User: What chemical problem does a minibinder face on the bacterial divalent-cation tolerance protein CutA?

The target is: MEVKASVALVLTTISTEEHAETLARQLLEERLIACSTIIGAAASHYWWGGTITSETEAVLLLKTRGDMVEQLRQRIVELHPYNVPEIIVLEPAAVSDAYAAWVGESTKPSQY

The starting binder is: GMREALEEFRRLLAKLKVYVRDLDDRENYKRFQDAFFDVKILLARNKVPGRSDYTTIEENFLWVEQMDEVEEEIEERAR

A model of the two together, with the target as the first chain:
Amino acid sequence: MEVKASVALVLTTISTEEHAETLARQLLEERLIACSTIIGAAASHYWWGGTITSETEAVLLLKTRGDMVEQLRQRIVELHPYNVPEIIVLEPAAVSDAYAAWVGESTKPSQY
Amino acid sequence: GMREALEEFRRLLAKLKVYVRDLDDRENYKRFQDAFFDVKILLARNKVPGRSDYTTIEENFLWVEQMDEVEEEIEERAR
């Protein structure tokens, strides 16, 4: 397994699985990601309005090229319904060669 | 146009988030986020929103406008 800086995992959360699917599909159509994995029924706990609030959310795990990350981040900010969306970039320590190649083939920078 | 409406939605959502500390309004805030997202996706796909999308946007603007007036009245009475 070759260690590749060329693959990144981007984590974001959104209110429903339906919205996660919609956002992921749009990002796939724009070639900004190679793959999305959606984990539904995630429990989130956070402060809102002076109380600890519990919500069910969906987690999106987006896979793309490392050099696409900034363009992807900007697009998520534009499309995401939250004013301050959770966007966390993770660089894997290692990625299998075949998967990294596939990610590269599946993504292109948006030019026009 | 619709782009201007989306910018106004974004500004109003940011303002409302500051005031939405009451659990009663939290579901309306989420409804606005859903409408905001739906229209942004339609525009990203170069699609024209339909009548139901337009009605949802108009209803959300009216609700936000009412909340803005209520918050101004509360601030005036606190003076």

Expert: The surface mixes nonpolar side chains with charged and polar ones, so a binder must bury the former without leaving the latter short of partners. Every structure and binding effect here is a computed prediction, not a measurement. The starting binder has no reliable modelled placement on CutA.

User: Mutations are all in the binder. What does p.Phe37Trp, in helix 2, do?

Expert: Predicted affinity decreases. Tryptophan is a larger aromatic than phenylalanine, but neither version docks convincingly, so no contact explains the drop.

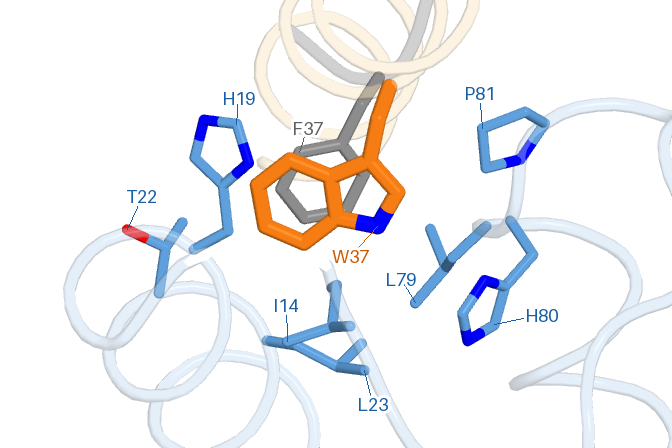
Binder p.Phe37Trp, old side chain gray and new orange, with target residues in blue, including His19, Leu23, Leu79 and Pro81. The close-ups each come from a single predicted structure, whose polar contacts are dashed; the text goes by what most predictions agree on, which may be fewer bonds.

User: And p.Arg45Lys, further along that helix?

Expert: Predicted affinity is essentially unchanged. The positive charge is conserved, the placement stays uncertain, and arginine is retained.

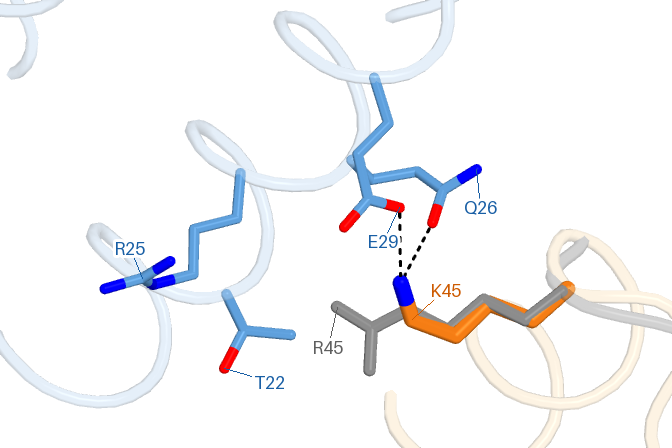
Binder p.Arg45Lys with target Thr22, Arg25, Gln26 and Glu29.

User: What about p.Phe37Asn?

Expert: This mutant is inferior to the start by the score. A small polar amide replaces the ring, again with no dependable binding arrangement.

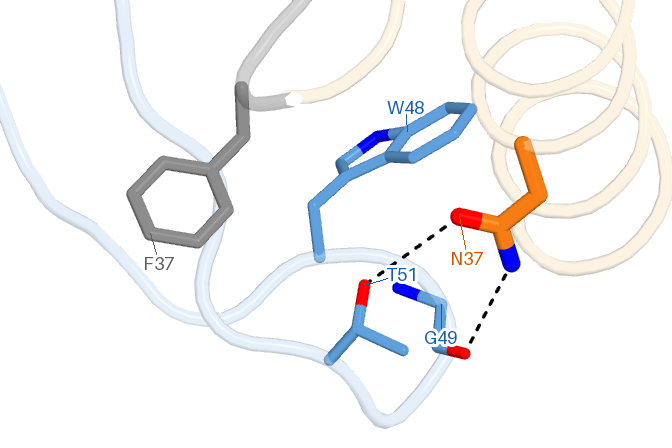
Binder p.Phe37Asn with target Trp48, Gly49 and Thr51, the old binder overlaid on the new pose.

User: How does p.Phe37Tyr fare?

Expert: Predicted affinity decreases here too. Tyrosine adds only a hydroxyl, which suggests that aromaticity alone is insufficient, though the docking remains unresolved.

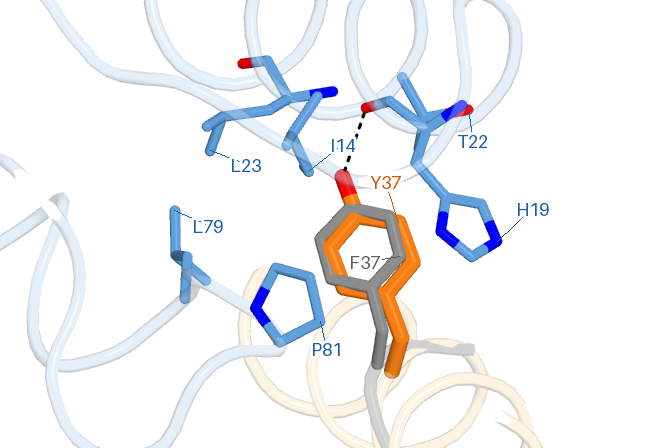
Binder p.Phe37Tyr with target residues including Ile14, Leu23, Leu79 and Pro81.

User: What does p.Ala14His do in helix 1?

Expert: By the score, it is about level with the start. Exchanging a methyl for a polar ring yields no settled interface, and alanine stays.

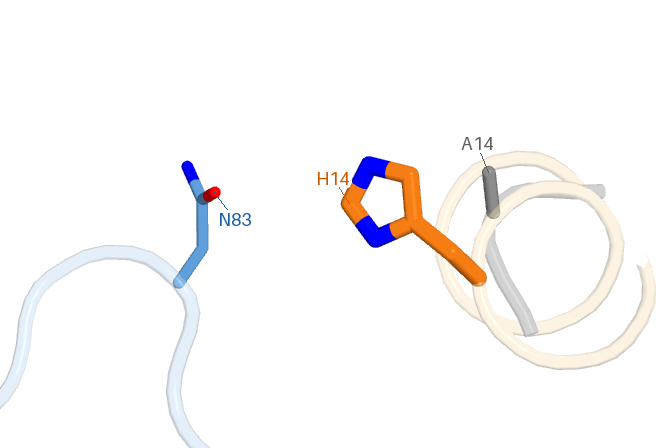
Binder p.Ala14His with target Asn83, the old binder overlaid on the new pose.

User: And p.Tyr29Trp, in helix 2?

Expert: It is inferior by the score. The ring grows and loses its hydroxyl, but without a trustworthy placement the cause is unclear.

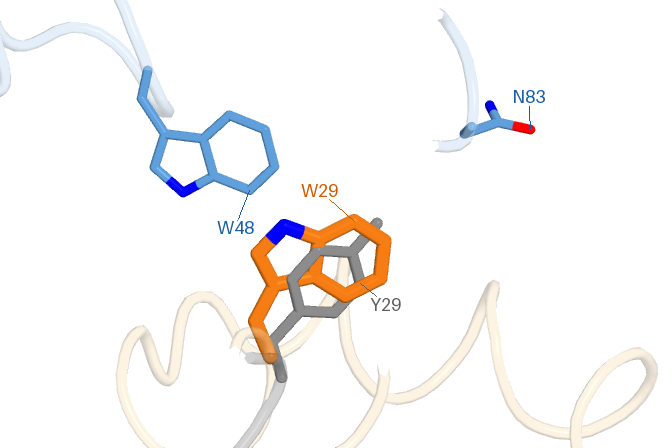
Binder p.Tyr29Trp with target Trp48 and Asn83.

User: What happens with p.Phe37Arg?

Expert: Predicted affinity decreases, and the docking is still uncertain. Larger, polar and charged replacements all trail phenylalanine, so this position may need a wholly nonpolar side chain of about its size.

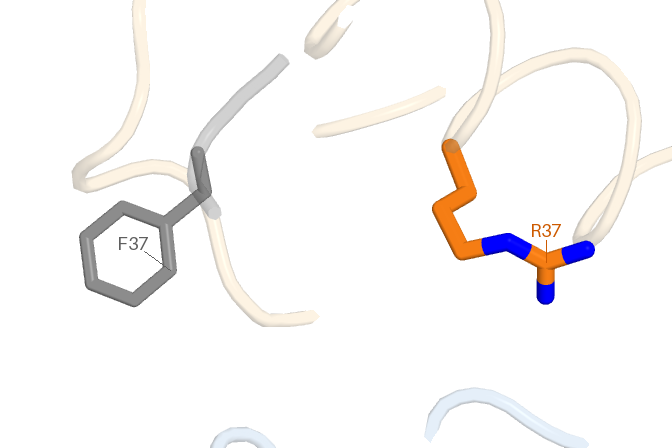
Binder p.Phe37Arg, the old binder overlaid on the new pose, with no target residue near enough to show.

User: What about p.Gly50Ile, in the loop after helix 2?

Expert: Predicted affinity increases sharply, making this the best design so far. The binder now has a credible placement, with Ile50 grazing target Arg75, Glu78 and Leu79. Such light contact hardly explains so large a gain. Replacing flexible glycine with a branched side chain may also restrict the loop to a useful shape.

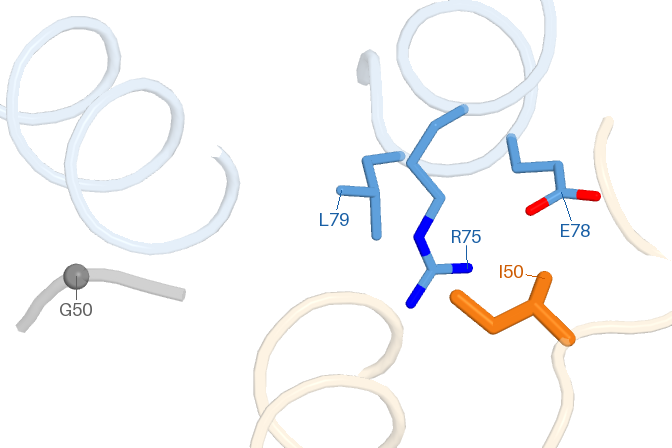
Binder p.Gly50Ile with target Arg75, Glu78 and Leu79, the old binder overlaid on the new pose.

User: With Ile50 in place, how does p.Asp38Arg + p.Thr55Ser do?

Expert: The double mutant is superior by the score, and both mutations carry forward. Neither original residue has a persistent target contact. Now Arg38, in helix 2, forms a salt bridge with target Glu18, while loop residue Ser55 brushes target Asn83. Binder Asp34 also gains a hydrogen bond to target His19. Reversing a negative charge near a glutamate makes chemical sense, but the two mutations' contributions cannot be separated.

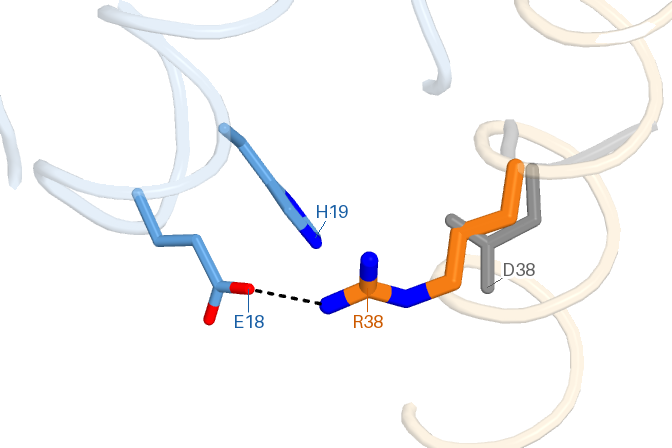
The p.Asp38Arg mutation of the double mutant, with target Glu18 and His19.

User: And p.Ile41Phe, in helix 2?

Expert: Predicted affinity decreases steeply, so isoleucine stays. Ile41 rests against target Thr22 and Gln26, and phenylalanine additionally reaches Leu23 and Leu79. Binder Lys30 gains a salt bridge to target Glu55, and binder Gln33 meets target Tyr82. However, binder Phe37 loses target Leu79, and binder Ala44 loses target Gln26. The ring probably crowds its neighbors out of a better fit.

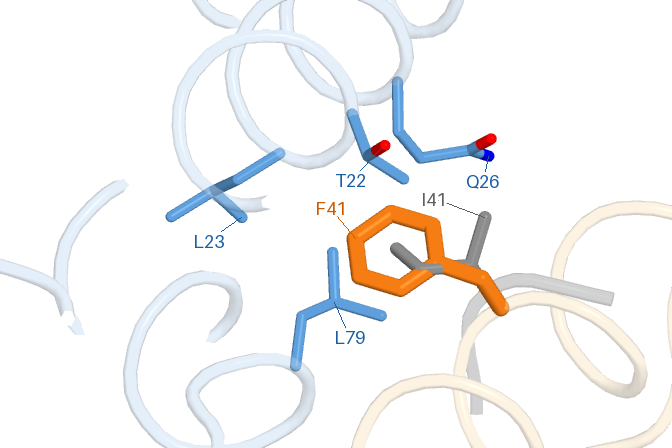
Binder p.Ile41Phe with target Thr22, Leu23, Gln26 and Leu79.

User: What does p.Asp53Thr do in the loop?

Expert: Predicted affinity increases, and this becomes the best design so far. Aspartate has no lasting target contact, whereas threonine lightly meets target Val77 and Glu78. Binder Gln33 settles against target Tyr82, and the backbone of binder Tyr54 hydrogen-bonds to target Asn83. Removing a negative charge near target Glu78 plausibly lets the loop approach more closely.

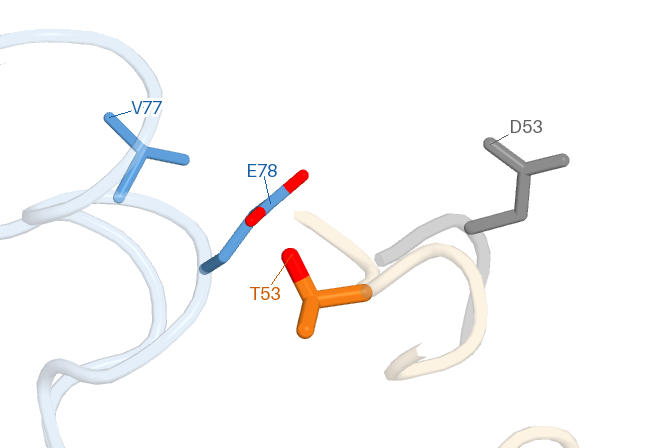
Binder p.Asp53Thr with target Val77 and Glu78.

User: How about p.Ala44Leu, in helix 2?

Expert: It is far inferior by the score, and alanine is kept. Both side chains lie against target Gln26. Binder Arg26 gains packing with target Glu55, and binder Lys40 a hydrogen bond to the backbone of target Leu79. Yet binder Asp34, Lys40 and Ile41 lose their packing with target His19, Glu78 and Gln26, respectively. The extra bulk seems to shift the helix.

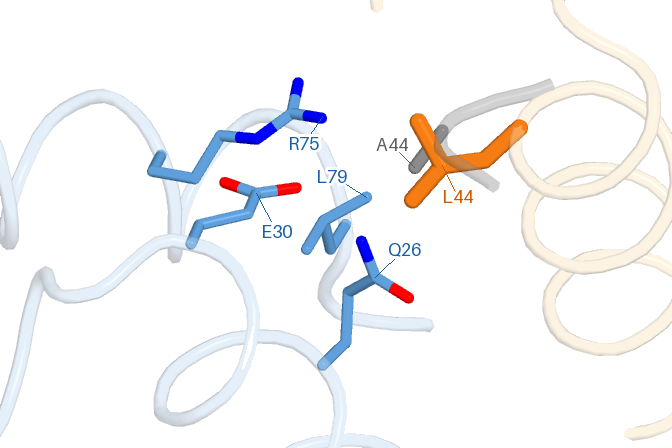
Binder p.Ala44Leu with target Gln26, Glu30, Arg75 and Leu79.

User: And p.Gln66Glu, in helix 3?

Expert: This mutant is superior by the score and becomes the best design so far. Neither residue stays in contact with CutA, but binder Ile50 now packs against target Glu78, and binder Thr53 against target Val77 and Glu78. The added charge presumably acts indirectly, and the contacts do not show how.

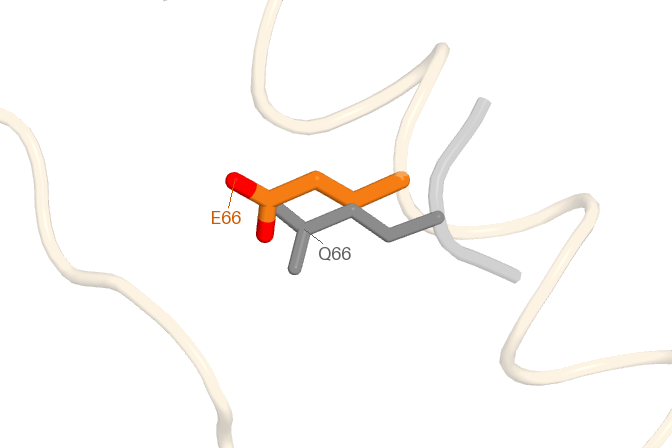
Binder p.Gln66Glu, with no target residue near enough to show.

User: What comes of p.Thr56Ser, in the loop?

Expert: Predicted affinity holds about steady. The backbone of Thr56 hydrogen-bonds to target Asn83, which serine only skims, and binder Lys30 loses its salt bridge with target Glu55. Why these losses cost so little is unclear. Threonine is retained.

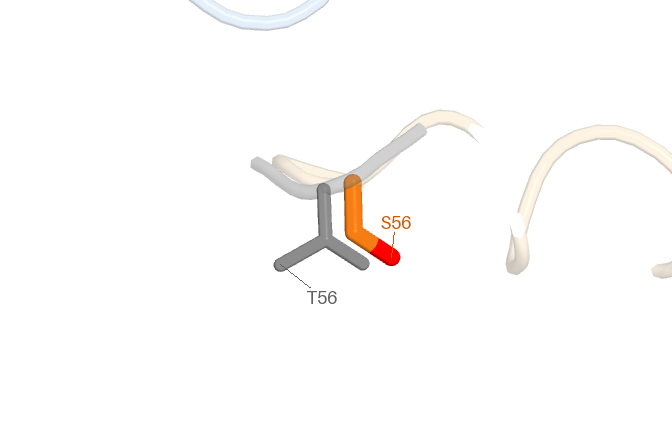
Binder p.Thr56Ser, with no target residue near enough to show.

User: What about p.Ile57Asn, in helix 3?

Expert: Predicted affinity decreases. Ile57 lies against target Trp48, while asparagine instead hydrogen-bonds to target Asn83. Meanwhile, the backbones of binder Tyr54 and Thr56 lose their bonds to that same residue. The new bond apparently cannot repay the lost nonpolar packing and loop contacts.

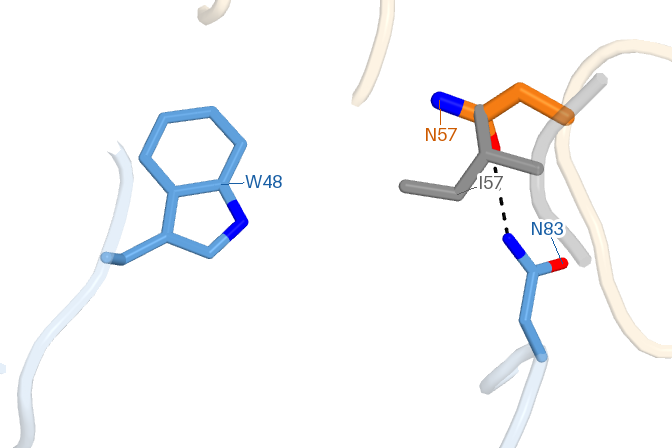
Binder p.Ile57Asn with target Trp48 and Asn83.

User: And p.Asn60Val, in the same helix?

Expert: By the score, it is greatly inferior to the best design so far. Asn60 hydrogen-bonds to target Asn83, while valine's side chain cannot and finds no stable contact. The backbone bonds from binder Tyr54 and Thr56 to target Asn83 vanish too, as does binder Lys40's packing with target Glu78. The amide likely anchors a wider polar network.

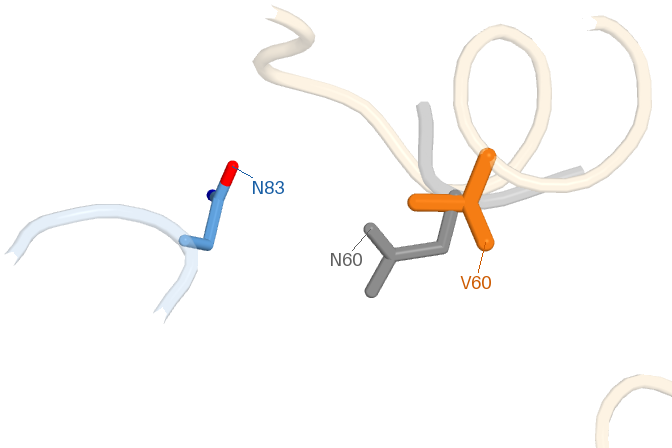
Binder p.Asn60Val with target Asn83.

User: How does p.Ile57Tyr compare?

Expert: Predicted affinity decreases, so isoleucine remains. Tyrosine still packs against target Trp48, but binder Phe37 loses target Ile14, and binder Thr56 loses its backbone bond to target Asn83. Both replacements at position 57 break that bond, suggesting that isoleucine's shape helps position the adjoining loop.

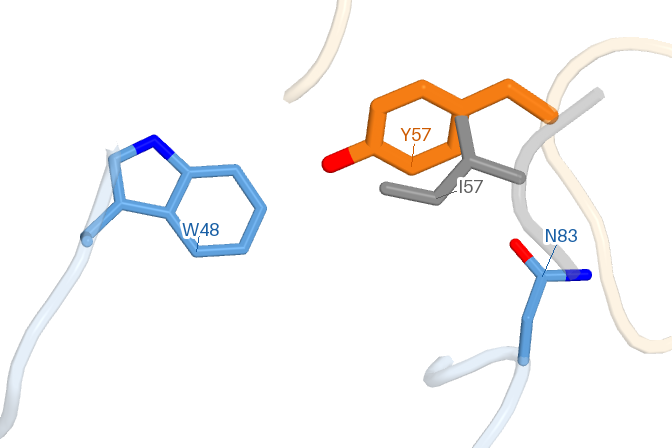
Binder p.Ile57Tyr with target Trp48 and Asn83.

User: Which design is best overall, and what does this target want?

Expert: The best carries p.Asp38Arg + p.Gly50Ile + p.Asp53Thr + p.Thr55Ser + p.Gln66Glu. It is far superior to the start by the score, with a confidently modelled interface.

Its sequence is: GMREALEEFRRLLAKLKVYVRDLDDRENYKRFQDAFFRVKILLARNKVPIRSTYSTIEENFLWVEEMDEVEEEIEERAR

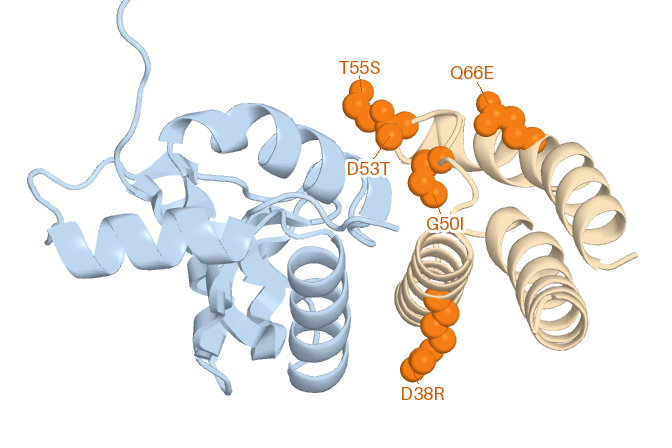
The final complex, with the target pale blue, the binder pale orange and the mutated side chains as orange spheres.

The predictions favor a closely fitted helix 2. Binder Phe37 sits among target Ile14, His19, Thr22, Leu23, Leu79 and Pro81, supported by Ile41 and a small Ala44. Binder Tyr29, Gln33 and Phe36 cover target Trp48, Tyr82 and Pro81, respectively. Around this core, positive charges meet acidic ones: binder Arg38 pairs with target Glu18, and binder Arg26 and Lys30 with target Glu55. Binder Asp34 hydrogen-bonds to target His19, and binder Lys40 to the backbones of target Glu78 and His80.

Beyond that helix, the predictions favor branched, uncharged side chains at binder positions 50 and 53 beside target Glu78, isoleucine at 57 against target Trp48, and, for unclear reasons, glutamate at 66. Target Asn83 is best met by the amide of binder Asn60 and the backbones of binder Tyr54 and Thr56. In the binder, the predictions argue against replacing Phe37, enlarging positions 29, 41, 44 or 57, keeping glycine at 50 or aspartate at 53, and making 57 polar or 60 nonpolar.